Mutations in a nanobody designed against VapI

A binder must pay for stripping water from its target, a delicate problem at a site where helices and loops place nonpolar side chains beside charged ones. The target here was VapI, a plasmid maintenance system antidote protein from Micrococcales. All structures and effects on binding came from computational prediction, and none was measured.

Target sequence: MPNRNGSTLLDRTVAGEVRAEIARHRDVSVSHIAEALDIRRATLSARLNGHVPFSPSLLSDVAQLLGTSASALTARAEALIANSDRASA

Starting nanobody: QVQLQESGGGLVQPGGSLRLSCAASGSISRIDSMGWYRQTPGNQRELVATINAVGKAKYADSLKGRFTISRENAENTVYLQMNSLKPEDTAIYYCKYSVLINNKGSTDYWGQGTQVTVSS

Predicted complex (target, then binder):
Amino acid sequence: MPNRNGSTLLDRTVAGEVRAEIARHRDVSVSHIAEALDIRRATLSARLNGHVPFSPSLLSDVAQLLGTSASALTARAEALIANSDRASA
Amino acid sequence: QVQLQESGGGLVQPGGSLRLSCAASGSISRIDSMGWYRQTPGNQRELVATINAVGKAKYADSLKGRFTISRENAENTVYLQMNSLKPEDTAIYYCKYSVLINNKGSTDYWGQGTQVTVSS
Repeated sequence: MPNRNGSTLLDRTVAGEVRAEIARHRDVSVSHIAEALDIRRATLSARLNGHVPFSPSLLSDVAQLLGTSASALTARAEALIANSDRASA
Repeated sequence: QVQLQESGGGLVQPGGSLRLSCAASGSISRIDSMGWYRQTPGNQRELVATINAVGKAKYADSLKGRFTISRENAENTVYLQMNSLKPEDTAIYYCKYSVLINNKGSTDYWGQGTQVTVSS
């Protein structure tokens, strides 16, 4: 179901996986990523909180800074949703 | 911890071109910025251009259009293509590598500098 500006379950799950990936890096913060990308911290925070979906380009940029890829993070999110659906069914 | 090696400087005629290279080695960060600064005697180093880890570039306003910064992440190398060179571009050009360390902000590393001389 869309949330503020059309966020879906997949969009929110992707945001969760990005947050998890940031947490794995002790020397990385939301502020550091925003600075490195030359964007406002609030802009990045809105995506991380699931209020606004990540664009493909922003997701790719963030993933690259974290040493991974947009495709890897999206695949992780899809796997979580698939496992939840299987467990529900 | 990070070591920088510039190359590509030299003497060139007005209107000519040069390509500077800088390779970073040592403890490389994934969240970094690379750039070029230049300095003439008696003056502070001034920004020429920077490029972040995802390829976003910034230029000093007066140099936009003549200079192009690029980077090759697999080699941790940054380049500065300098076209339409003018005598006022004569300076020592320094490579800078900025790395984020442990949420305390960034740490800057500087190369030794390479001389660019634009002269008839």

Residues were numbered sequentially along each chain, without an antibody numbering scheme. All mutations were in the nanobody, and each candidate was built from and compared with the baseline, the best design up to that point.

1. Ile31→Val + Lys58→Arg altered CDR1 and CDR2 of the starting design, which had no reliable docking position and thus no assignable contacts. Predicted affinity fell. The candidate also failed to dock convincingly, leaving no structural explanation.

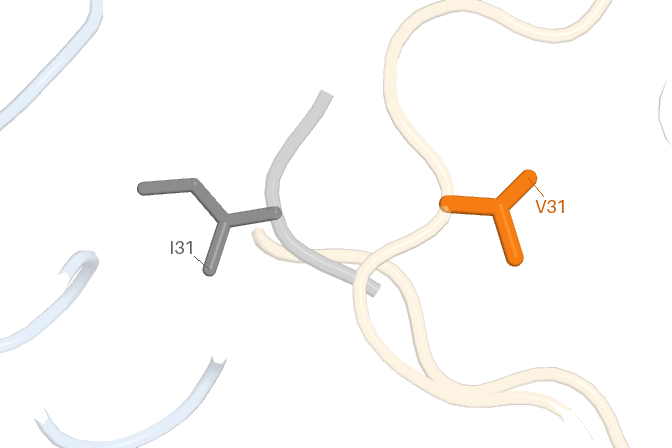
Ile31→Val, with no target residue near enough to draw; close-ups show old side chains in gray, new ones in orange and target residues in blue. Throughout, dashed lines are the polar contacts of just the one model drawn; the text follows the consensus of the predictions, so the two can differ.

2. Asn52→Val + Lys56→Met replaced two polar CDR2 residues, neither with known partners, by nonpolar ones. The pair lowered predicted affinity. Placement remained uncertain, and the two effects could not be separated.

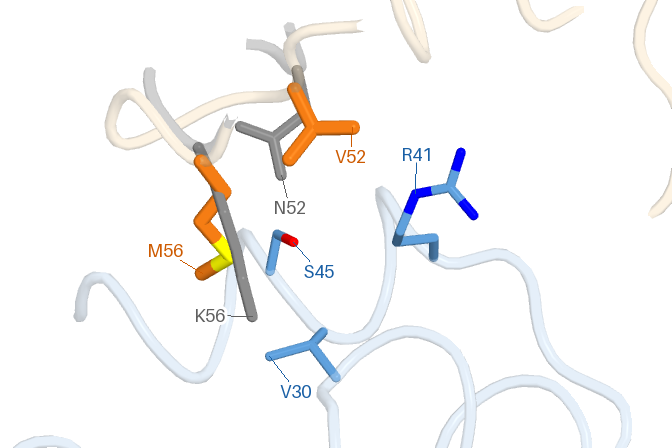
Asn52→Val + Lys56→Met near target Val30, Arg41 and Ser45, with the old binder laid onto the new pose.

3. Asp32→Asn + Ser106→Arg changed CDR1 and CDR3 residues that likewise had no defined contacts. Predicted affinity rose, and this candidate became the baseline. A credible complex emerged, in which Arg106 grazed target Glu35 and Asn32 made no persistent contact. Both mutations made the binder more positive, which may have suited the acidic groups at the site, but neither was tested alone.

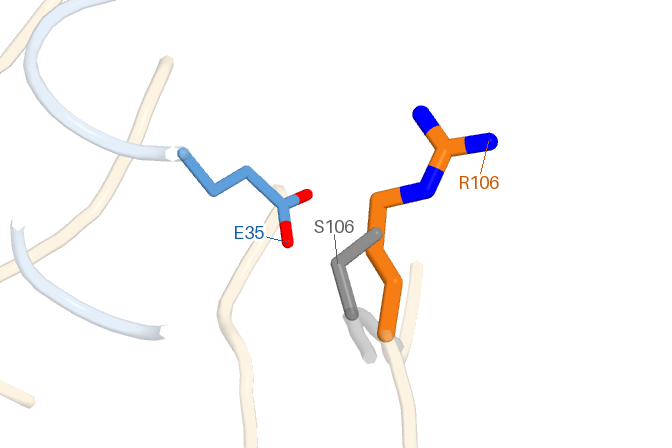
Ser106→Arg beside target Glu35, with the old binder laid onto the new pose.

4. In Val54→Ala + Ile101→Asn, the CDR2 valine had rested against target Leu37, Asp61, Gln64 and Leu65, while the CDR3 isoleucine had only brushed target His32. A large fall in predicted affinity followed, and the binding mode became uncertain. Trimming the well-packed valine was the likelier cause, although Asn101 may have contributed.

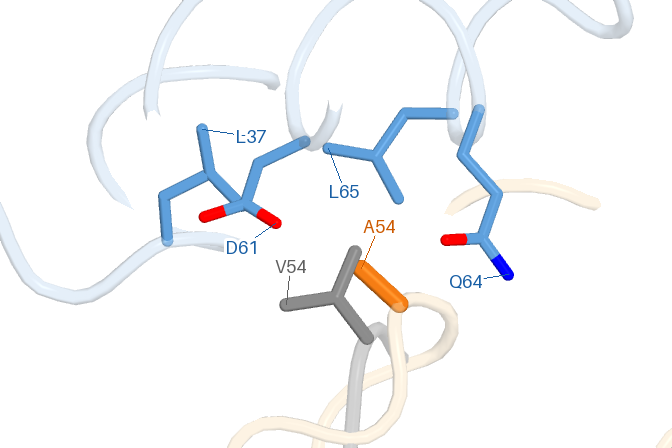
Val54→Ala with target Leu37, Asp61, Gln64 and Leu65.

5. Val54→Glu alone replaced the valine in that same four-residue patch. Predicted affinity fell sharply, and no reliable complex remained. A carboxylate would probably have been poorly hydrated between the target's leucines and repelled by its Asp61.

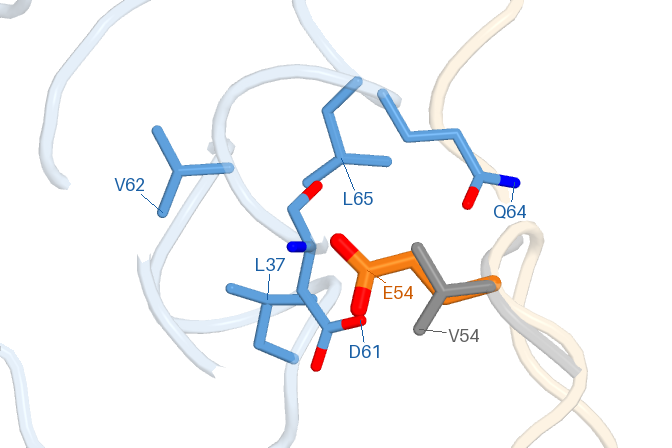
Val54→Glu laid onto the earlier pose, among target Leu37, Asp61, Val62, Gln64 and Leu65.

6. Arg30→Thr + Leu100→Asn involved two interface residues. In CDR1, Arg30 had lain against target Leu65 and hydrogen-bonded to its backbone. In CDR3, Leu100 had covered target His32 and Glu35 and bonded to His32 through its own backbone. The candidate fell in predicted affinity and had no dependable placement. Threonine presumably lacked arginine's reach, and asparagine lacked leucine's nonpolar surface; either loss could have mattered.

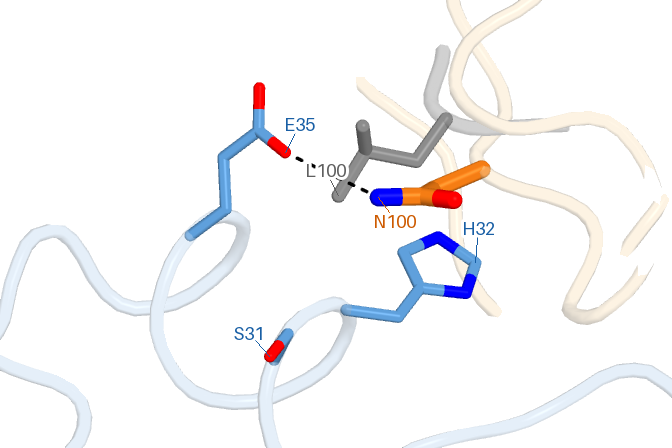
Leu100→Asn with target Ser31, His32 and Glu35.

7. Arg30→Lys + Val54→Met substituted the arginine bonded to target Leu65 and the valine seated by target Leu37, Asp61, Gln64 and Leu65. Predicted affinity fell steeply, and docking became unreliable. Keeping charge at one position and hydrophobicity at the other was insufficient, suggesting that shape or hydrogen-bond geometry counted at one or both.

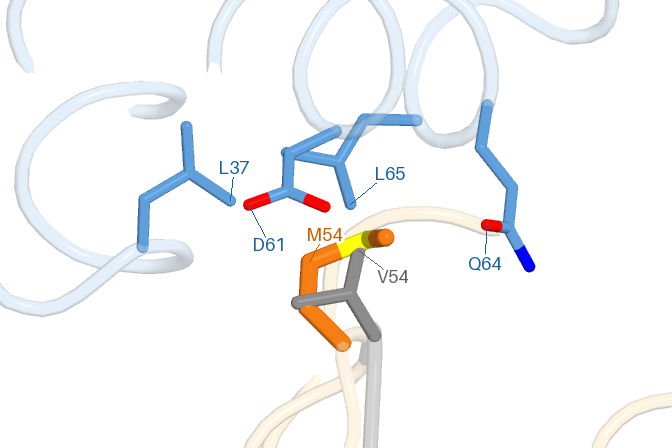
Val54→Met with target Leu37, Asp61, Gln64 and Leu65.

8. Ile31→Leu moved the branch point of a CDR1 side chain that had touched target Val28 and Leu65. Predicted affinity rose markedly, and the mutation entered the baseline. Leu31 kept Val28 and exchanged Leu65 for target His32, Ile33 and Ala36, while binder Asn52 lost a hydrogen bond to the Ala36 backbone. Branching farther from the main chain apparently let leucine fit more closely against this helix.

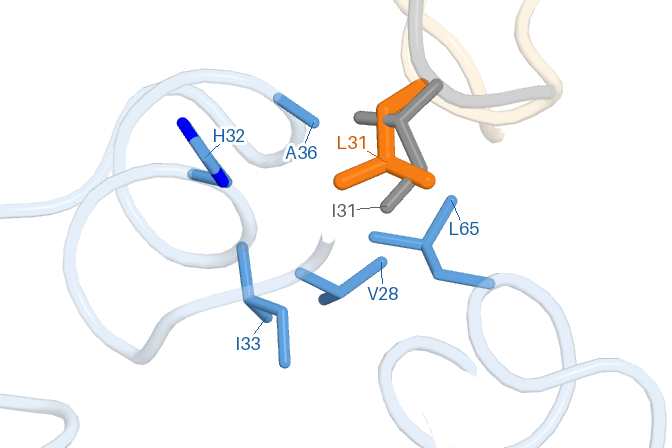
Ile31→Leu with target Val28, His32, Ile33, Ala36 and Leu65.

9. Ala53→Tyr + Asn102→Leu enlarged a CDR2 residue in marginal contact with target Ala36, Gln64 and Leu65, and replaced a CDR3 residue hydrogen-bonded to target His32. Together they raised predicted affinity and were carried forward. Tyr53 settled against target Leu65, and Leu102 against target Asp27. Binder Asn52 switched its hydrogen bond from target Asp38 to the Ala36 backbone, while binder Lys56 and Lys58 formed salt bridges with Asp38. The gain may have come from this rearrangement as well as from either new side chain.

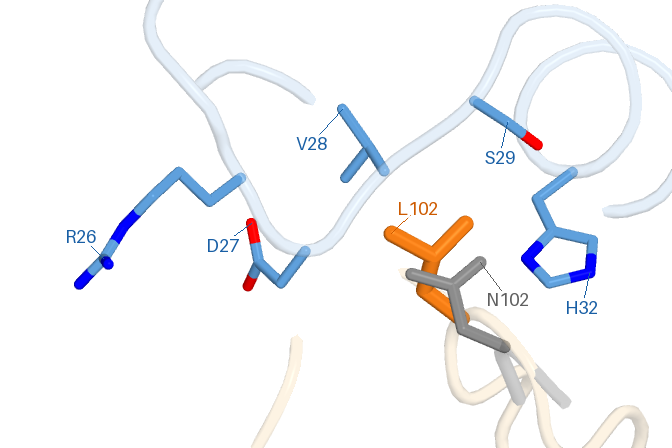
Asn102→Leu with target Arg26, Asp27, Val28, Ser29 and His32.

10. Asn103→Asp added a negative charge at a CDR3 position without a lasting target contact. Predicted affinity was essentially unchanged, and the baseline was kept. Asp103 found no partner either, probably because it remained in solvent.

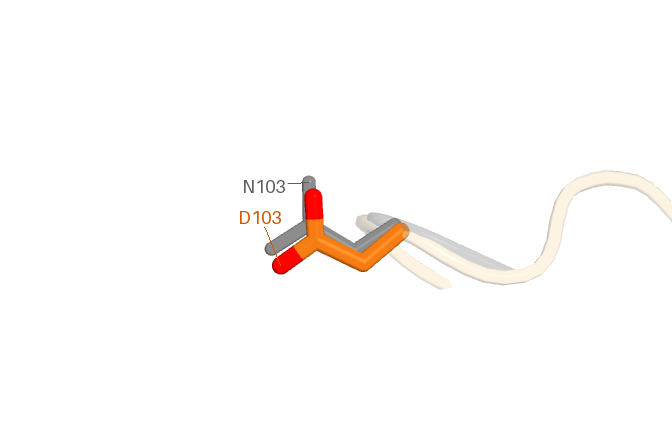
Asn103→Asp, with no target residue close enough to draw.

11. Lys56→Asn replaced one of the CDR2 lysines paired with target Asp38. The result was a fall in predicted affinity. Asn56 made no stable contact, and binder Leu31 shifted from target His32 to Leu65 as binder Leu102 picked up His32. The short, neutral amide could not sustain the salt bridge, which likely explained the loss.

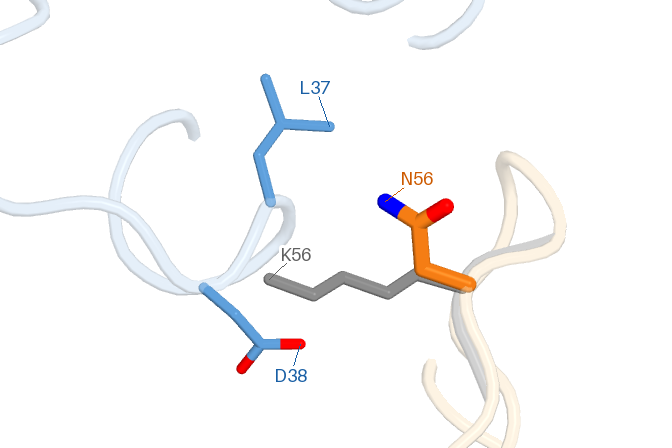
Lys56→Asn with target Leu37 and Asp38.

12. Tyr53→His exchanged the CDR2 ring lying on target Leu65 for a smaller, more polar one. Predicted affinity fell substantially. The nanobody adopted a different pose, with His53 against target Leu37. Imidazole was presumably a poorer partner for Leu65, though size alone was an unlikely explanation, since alanine had supported docking earlier.

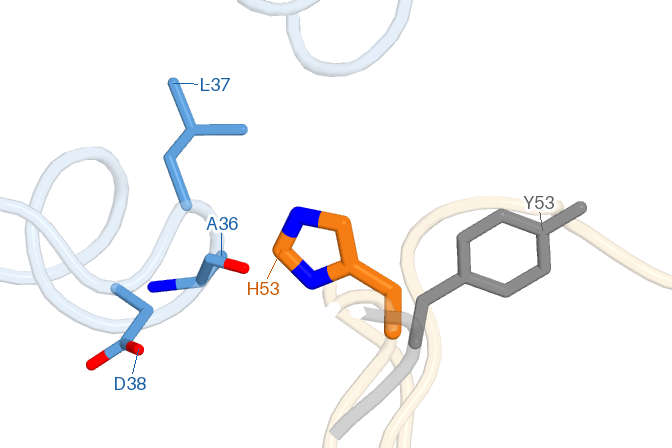
Tyr53→His near target Ala36, Leu37 and Asp38, with the old binder laid onto the new pose.

13. Leu100→Tyr + Leu102→Asp replaced two CDR3 leucines, the first touching target His32, Glu35 and Ala36 and the second target Asp27. Predicted affinity held about level, so neither mutation was adopted. Tyr100 kept all three contacts, both new residues bonded to His32 through their backbones, and binder Leu31 reached target Leu65. Binder Arg106, however, lost the salt bridge it had by then formed with target Glu35. Gains and losses may have cancelled.

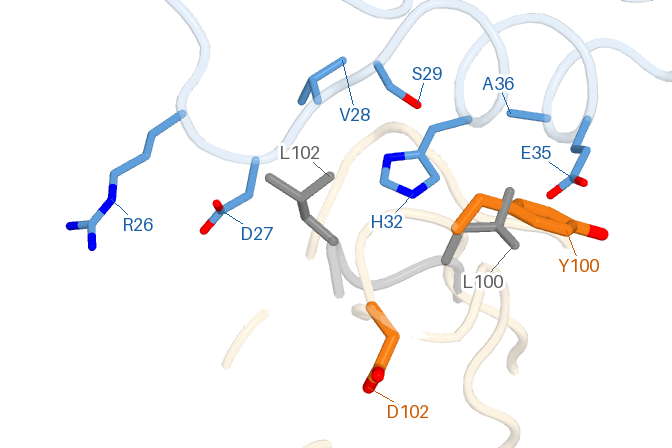
Leu100→Tyr + Leu102→Asp with target Asp27, His32, Glu35, Ala36 and neighboring residues.

14. Asn52→Arg + Arg106→Ser altered the CDR2 residue bonded to the target Ala36 backbone and the CDR3 residue paired with target Glu35. Predicted affinity fell far below the baseline. Arg52 bonded to the Glu35 and Ala36 backbones and formed a salt bridge with target Asp38, but binder Lys56 gave up Asp38 for the target Leu37 backbone, and Ser106 had no steady partner. Arg52 thus seemed to displace an existing ion pair while another was deleted. The Glu35 bridge had disappeared without net cost in candidate 13, so its loss was not necessarily the main cause.

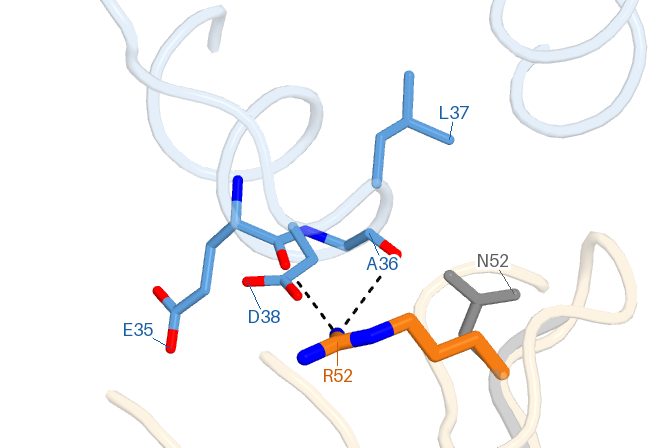
Asn52→Arg with target Glu35, Ala36, Leu37 and Asp38.

15. Val54→Ile added one carbon to the CDR2 side chain then contacting target Leu37, Asp61 and Gln64. This lowered predicted affinity. Ile54 kept the same partners, while binder Leu31 moved from target His32 to Leu65 and binder Leu102 gained His32. The contacts offered no clear explanation, but a snug fit around valine would agree with the earlier substitutions here.

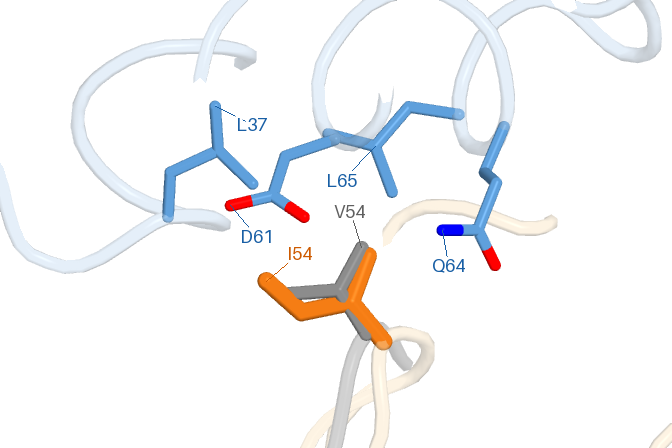
Val54→Ile with target Leu37, Asp61, Gln64 and Leu65.

16. Tyr53→Trp + Val54→Lys enlarged adjacent CDR2 residues that had covered target Leu65 and the target's Leu37, Asp61 and Gln64, respectively. The fall in predicted affinity was large. In an altered pose, Trp53 lay on target Leu37 and bonded to the Ala36 backbone, while Lys54 bonded to the backbones of target Leu37 and Asp38. The original seat probably could not accommodate the added bulk, the charge, or both.

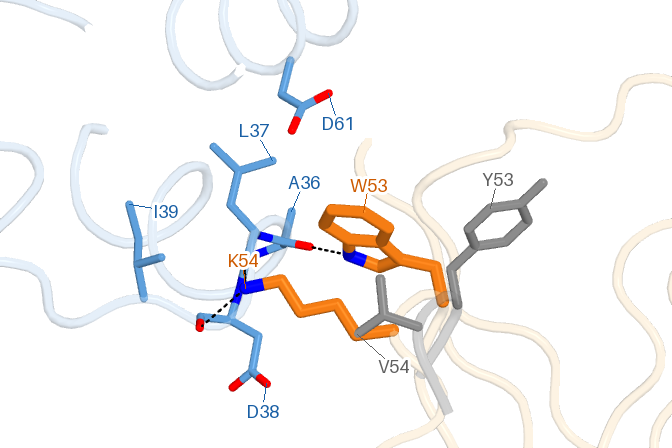
Tyr53→Trp + Val54→Lys near target Ala36, Leu37, Asp38, Ile39 and Asp61, with the old binder laid onto the new pose.

17. Ile101→Phe + Leu102→Tyr put aromatic rings at CDR3 positions that had skimmed target His32 and contacted target Asp27, respectively. Predicted affinity fell. Phe101 still only skimmed His32, Tyr102 touched both Asp27 and His32, and binder Tyr53 gained target Gln64. These added contacts did not account for the decline.

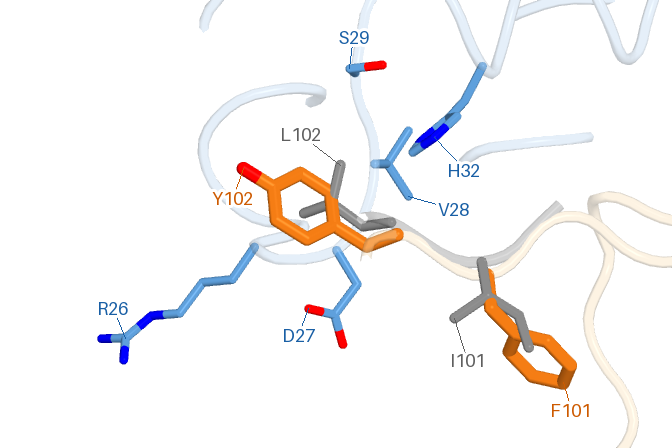
Ile101→Phe + Leu102→Tyr with target Arg26, Asp27, Val28, Ser29 and His32.

Candidate 9 was the best design overall, carrying Ile31→Leu + Asp32→Asn + Ala53→Tyr + Asn102→Leu + Ser106→Arg. Its interface was modelled with confidence, and its predicted affinity was far above that of the start.

Final nanobody: QVQLQESGGGLVQPGGSLRLSCAASGSISRLNSMGWYRQTPGNQRELVATINYVGKAKYADSLKGRFTISRENAENTVYLQMNSLKPEDTAIYYCKYSVLILNKGRTDYWGQGTQVTVSS

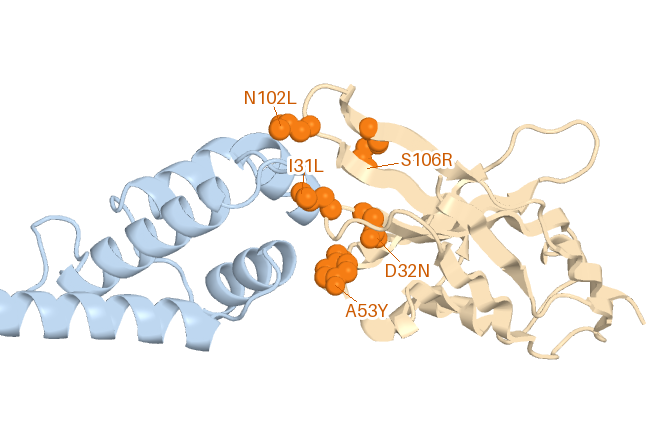
The final complex, with the target in pale blue, the binder in pale orange and side chains that differed from the start as orange spheres.

The predictions favored closely fitted nonpolar side chains flanked by positive charges. In CDR2, they favored compact Val54 against target Leu37, Asp61 and Gln64, and Tyr53 on target Leu65. Small, polar Asn52 bonded to the target Ala36 backbone, leaving target Asp38 to Lys56 and Lys58. In CDR1, leucine was strongly preferred to isoleucine at position 31, ending against target His32, while long Arg30 reached target Leu65 and Gly67. In CDR3, the preferred design had hydrophobic Leu100 over target His32, Glu35 and Ala36, Leu102 by target Asp27, and Arg106 paired with Glu35, although these residues were only varied in combinations.

The predictions disfavored every replacement tried for Val54, histidine at position 53, and loss of the lysine at position 56. Extra aromatic bulk at positions 101 and 102 together was also unfavorable, and added contacts did not by themselves raise predicted affinity.